Interviewer: The target is bacterial excinuclease ABC subunit A, or possibly one domain of it: MIRSFRCRDTQALFSGKPVRRFGSIARVAFRKLSLRKLAILDAAAGLNDLQIPPGNRLEPLRGDRHGQHSIRINDQFRLCFHWTEAGPEDVEIVDYH

The starting binder is a nanobody: QVQLVESGGGSVQAGGSLRLSCAASGNIDNIQIMGWFRQAPGKEREGVAALIIVINRPYYADSVKGRFTVSLDNAKNTVYLQMNSLKPEDTALYYCAARLALMSSGLLNPETYDYWGQGTQVTVSA

Where does it sit?

Designer: On a mostly helical patch that includes the target's Phe14, Leu35, Ala39 and Asp42. Numbering is sequential along each chain, not by an antibody scheme. None of these binders has been made or assayed, so structures and outcomes alike are predictions.

Interviewer: What happens on changing the binder's methionine 103 to glycine?

Designer: Met103, in CDR3, rests against the target's Phe14. Predicted binding is stronger, and the edit is kept. Glycine only grazes target Phe14 and Asp42, and the binder's Gln32 loses contact with target Leu35. The loop may settle better without a side chain here.

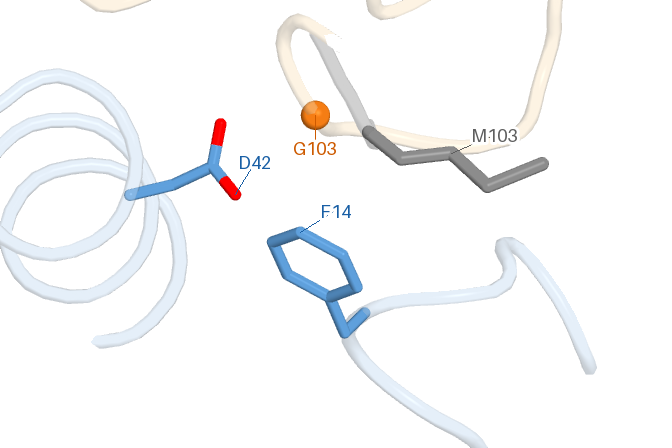
Methionine 103 to glycine near Phe14 and Asp42, with the old residue gray, the new orange and the target's blue. These views use one predicted model apiece and draw its polar contacts as dashes; some don't hold up in repeat predictions, and the text doesn't count them.

Interviewer: And leucine 102 to tryptophan?

Designer: Leu102 nestles among the target's Phe14, Leu35, Leu38 and Ala39, with a backbone-to-backbone hydrogen bond to Phe14. The candidate ranks far lower. No reliable binding arrangement emerges; tryptophan is probably too bulky for this hydrophobic hollow.

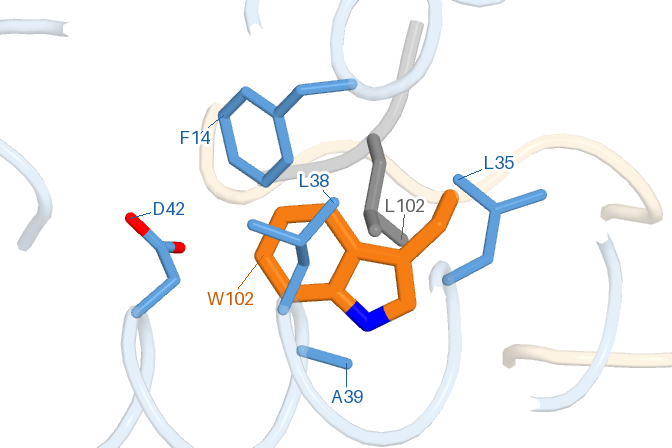
Leucine 102 to tryptophan, with target Phe14, Leu35, Leu38 and Ala39.

Interviewer: What about leucine 100 to phenylalanine?

Designer: Leu100, also in CDR3, just brushes the target's Gly16. The ranking hardly moves, so leucine stays. The ring makes equally marginal contact.

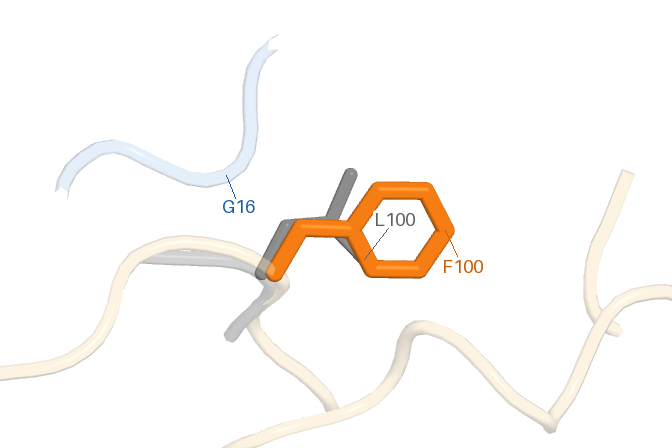
Leucine 100 to phenylalanine beside target Gly16.

Interviewer: Glycine 103 to glutamate, together with serine 105 to threonine?

Designer: Gly103 skims the target's Phe14 and Asp42, while Ser105 leans on its Met1. The pair is computed to be unfavorable. Glutamate now lies against Phe14, and threonine keeps the Met1 contact. Refilling position 103 may be the cost, but neither edit is isolated.

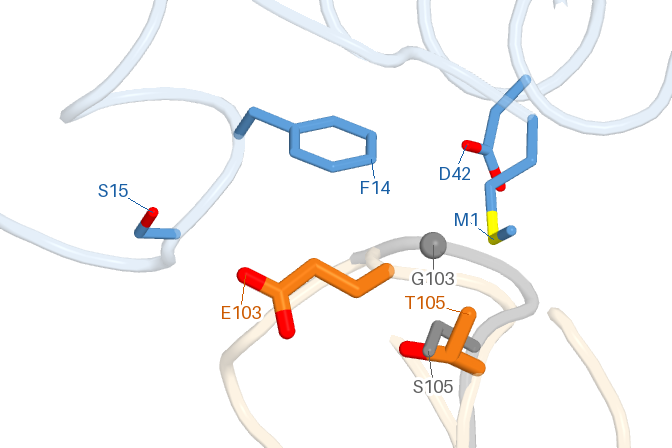
Glycine 103 to glutamate and serine 105 to threonine, with target Met1, Phe14 and Asp42.

Interviewer: Glycine 103 to arginine, with serine 104 to aspartate?

Designer: Next to the lightly touching glycine, Ser104 hydrogen-bonds to the target's Asp42 through both backbone and side chain. Predicted binding is much weaker. The binder's placement is uncertain; aspartate might repel Asp42, and arginine might crowd the loop.

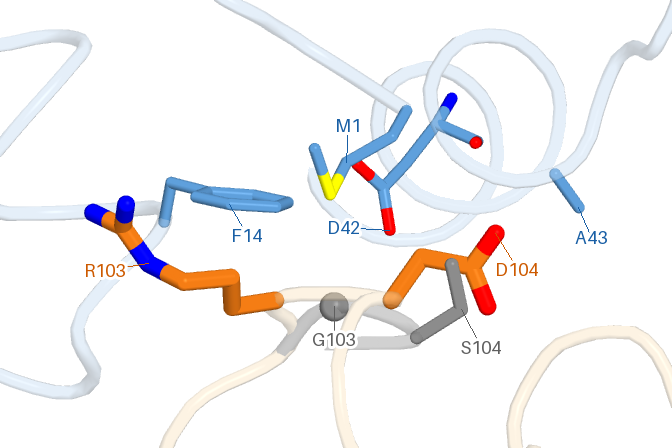
Glycine 103 to arginine and serine 104 to aspartate, near target Phe14 and Asp42.

Interviewer: How about glycine 103 to alanine and serine 104 to asparagine?

Designer: The same contacts with target Phe14 and Asp42 are at stake. This candidate underperforms in silico. With no dependable structure, the contacts cannot say which edit is responsible.

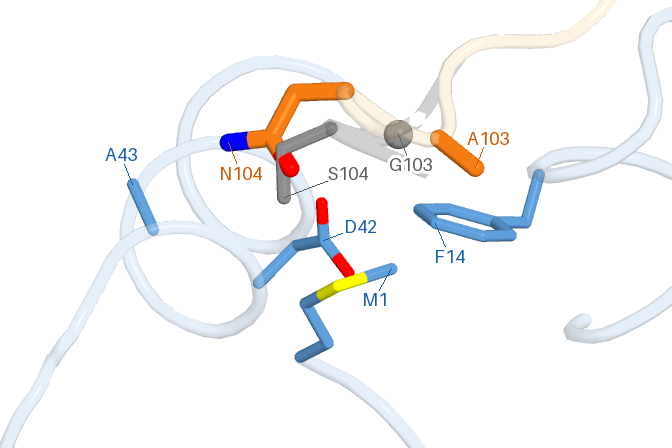
Glycine 103 to alanine and serine 104 to asparagine, near target Phe14 and Asp42.

Interviewer: And serine 104 to isoleucine?

Designer: That removes the hydroxyl bonded to the target's Asp42. The candidate ranks higher and becomes the best design so far. Isoleucine retains the backbone bond to Asp42 and settles against target Met1 and Ala43, so nonpolar packing seems to outweigh the lost side-chain bond.

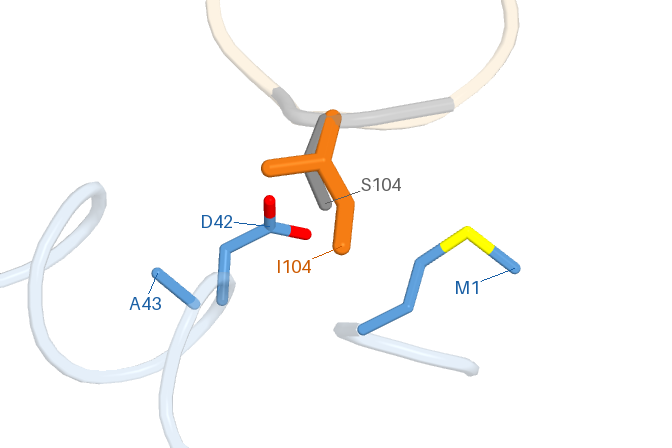
Serine 104 to isoleucine among target Met1, Asp42 and Ala43.

Interviewer: What of arginine 57 to lysine plus leucine 102 to methionine?

Designer: Arg57, in CDR2, scarcely reaches the target's Ala43, and Leu102 fills the hollow by its Phe14. Together the edits are computed to be favorable, and both carry forward. Lysine's contact remains faint. Methionine keeps the backbone bond and touches target Phe14, Leu35 and Ala39, though no longer Leu38. Its flexible chain may fit more comfortably, but either edit could explain the gain.

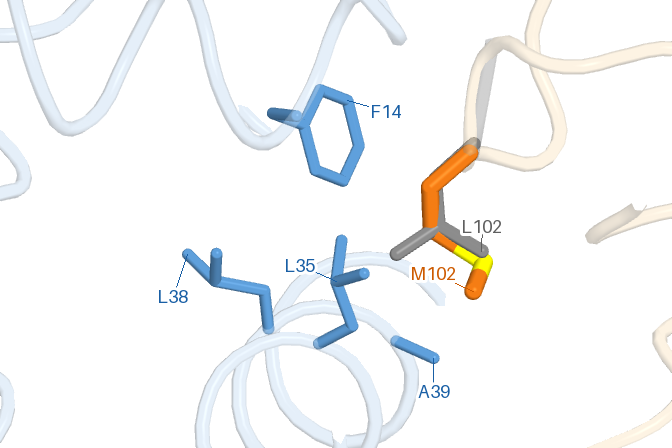
Leucine 102 to methionine, with target Phe14, Leu35, Leu38 and Ala39.

Interviewer: Valine 54 to isoleucine?

Designer: Val54, in CDR2, lies against the target's Arg36 and makes a backbone hydrogen bond to it. Predicted binding is about the same, so the edit is dropped. Isoleucine preserves both interactions, while the binder's Met102 loses touch with target Leu35. The extra carbon apparently adds little.

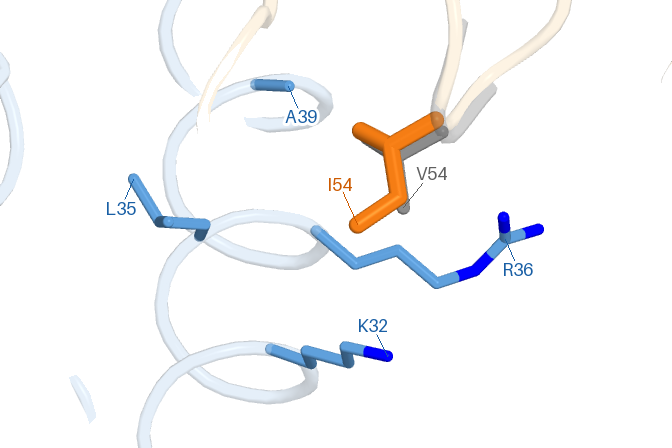
Valine 54 to isoleucine near target Leu35 and Arg36.

Interviewer: Suppose we combine isoleucine 31 to valine, valine 54 to threonine and leucine 107 to isoleucine?

Designer: Val54 holds the target's Arg36, whereas Ile31 in CDR1 and Leu107 in CDR3 have no lasting target contact. This candidate outperforms the best design so far in silico, and all three edits stay. Contacts at those positions are unchanged, but the binder's Lys57 now presses against target Ala43. A subtle loop shift might be responsible, though no single edit can take the credit.

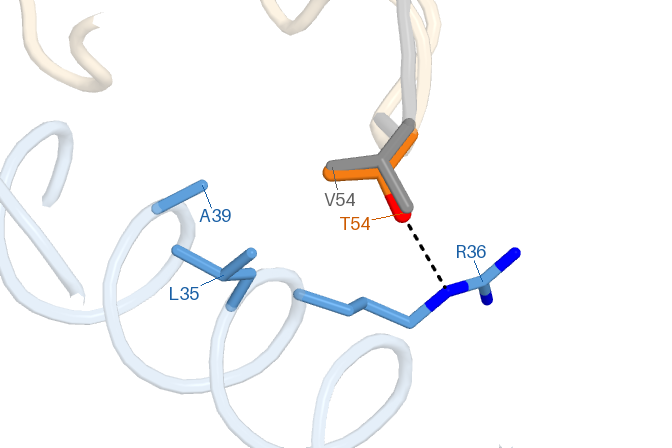
Valine 54 to threonine, with target Leu35, Arg36 and Ala39.

Interviewer: What does alanine 101 to leucine do?

Designer: Ala101, in CDR3, sits against the target's Ser15. The edit is computed to be strongly unfavorable. Leucine still meets Ser15, but the binder's Met102 loses its backbone bond to target Phe14 and its contact with Leu35. The larger side chain probably levers its neighbor out of place.

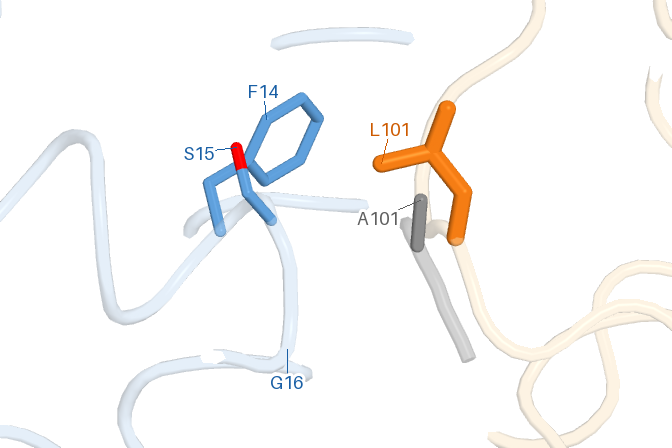
Alanine 101 to leucine beside target Phe14, Ser15 and Gly16.

Interviewer: Threonine 54 to valine, with glycine 103 to glutamine?

Designer: Thr54 engages the target's Arg36, and Gly103 grazes its Phe14 and Asp42. The pair ranks far lower, with no trustworthy placement. Valine is tolerated in earlier designs, which makes glutamine the likelier cause.

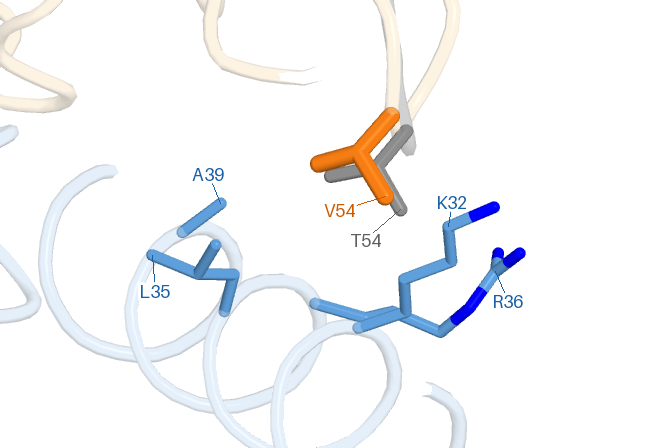
Threonine 54 to valine near target Leu35 and Arg36.

Interviewer: And glycine 103 to glutamine alone?

Designer: Only glycine's light contact with target Phe14 and Asp42 is directly involved. Predicted binding is again much weaker, so this edit suffices for a large loss. Glutamine rests on Phe14, as methionine and glutamate do, suggesting that a side chain here obstructs the loop's fit despite adding contact.

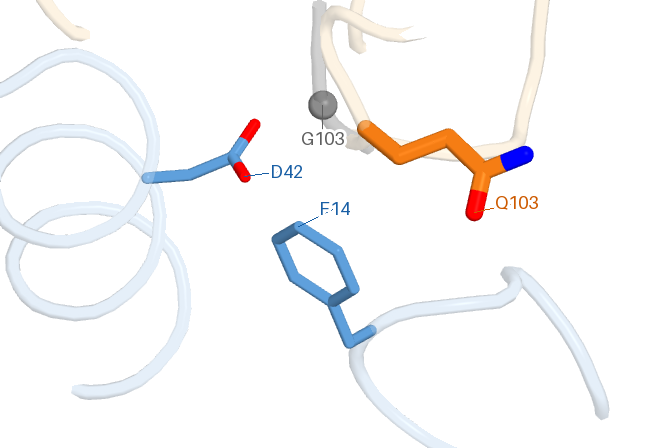
Glycine 103 to glutamine, with target Phe14 and Asp42.

Interviewer: Tyrosine 59 to valine, plus leucine 100 to methionine?

Designer: Both are peripheral: Tyr59, in CDR2, brushes the target's Ala43, and Leu100 its Gly16. The candidate ranks about level and is set aside. Valine makes no consistent contact and methionine only skims Gly16, so neither position seems to contribute much.

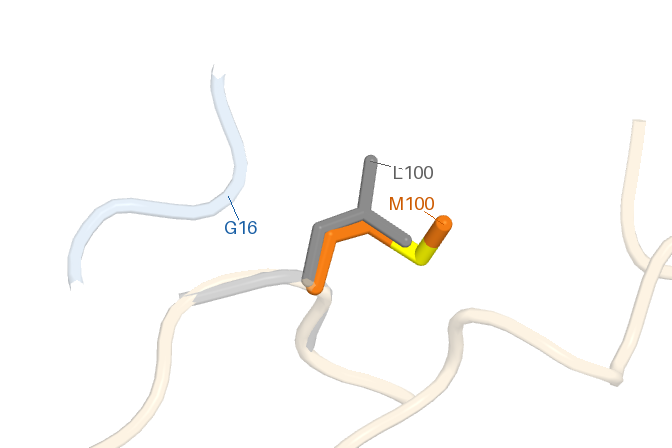
Leucine 100 to methionine beside target Gly16.

Interviewer: How does isoleucine 55 to arginine fare?

Designer: Ile55, in CDR2, lies across the target's Ala39 and Ile40. This candidate underperforms badly in silico. No convincing complex emerges, plausibly because a long, charged side chain suits that nonpolar helix surface poorly.

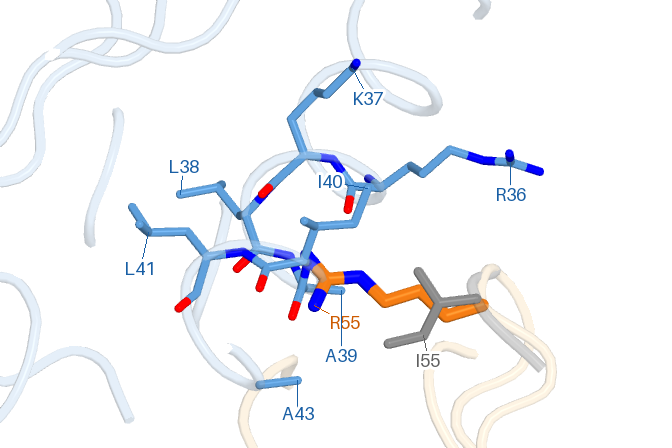
Isoleucine 55 to arginine, laid onto the earlier design's pose, near target Ala39 and Ile40.

Interviewer: Leucine 100 to arginine?

Designer: Leu100 still scarcely meets the target's Gly16. Predicted binding is essentially unchanged, and leucine remains. Arginine touches Gly16 just as lightly, so its charge probably stays in solvent.

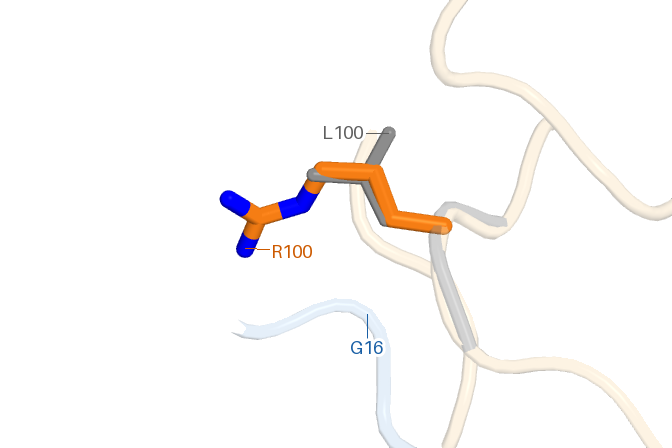
Leucine 100 to arginine beside target Gly16.

Interviewer: What about asparagine 30 to arginine, isoleucine 55 to leucine and alanine 101 to valine?

Designer: Asn30, in CDR1, hydrogen-bonds to the target's Arg31; Ile55 covers its Ala39 and Ile40, and Ala101 its Ser15. The combination ranks lower. Arg30 replaces the hydrogen bond with a positive charge near the positive Arg31. Leucine keeps isoleucine's contacts and adds target Arg36, while valine stays on Ser15. Repulsion is a plausible cause, as is bulk at 101, but the effects cannot be separated.

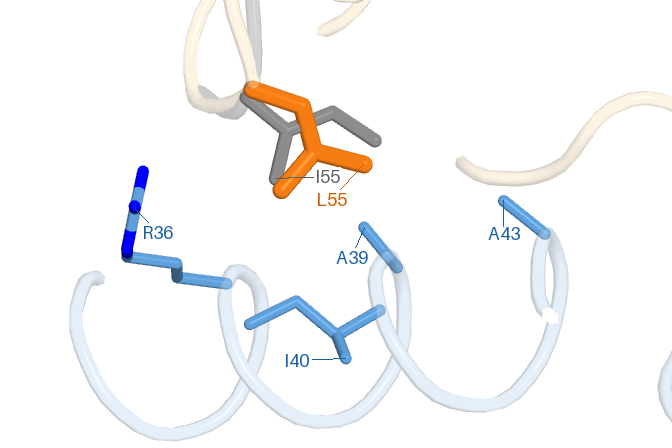
Isoleucine 55 to leucine, with target Arg36, Ala39 and Ile40.

Interviewer: Which design comes out best overall?

Designer: The one carrying Val31, Thr54, Lys57, Met102, Gly103, Ile104 and Ile107. It ranks far higher than the start, and its interface is predicted with confidence: QVQLVESGGGSVQAGGSLRLSCAASGNIDNVQIMGWFRQAPGKEREGVAALIITINKPYYADSVKGRFTVSLDNAKNTVYLQMNSLKPEDTALYYCAARLAMGISGILNPETYDYWGQGTQVTVSA

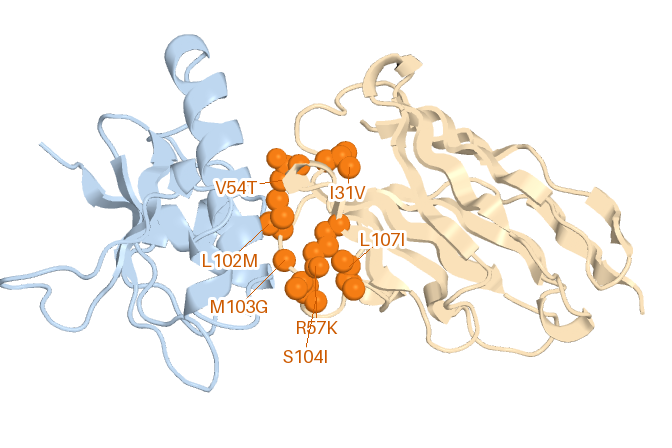
The final complex, target pale blue and binder pale orange, with side chains that differ from the start as orange spheres.

Interviewer: So what does this target want from a binder?

Designer: The predictions favor a close-fitting CDR3, anchored by backbone hydrogen bonds from position 102 to target Phe14 and from 104 to target Asp42. That means a small alanine at 101, a medium-sized nonpolar residue such as methionine at 102, glycine at 103, and a hydrophobic isoleucine at 104 against target Ala43.

In CDR2, they favor a nonpolar residue at 55 over target Ala39 and Ile40, supported by a compact residue at 54 on target Arg36 and by Lys57 on Ala43. In CDR1, neutral Asn30 gives target Arg31 a hydrogen-bond partner. Binder position 100 tolerates varied chemistry with no computed gain.

They disfavor bulk at binder positions 101 and 103, tryptophan at 102 and arginine at 55. Like charges facing the target's Arg31 or Asp42 also look unfavorable, though that evidence comes only from combined edits.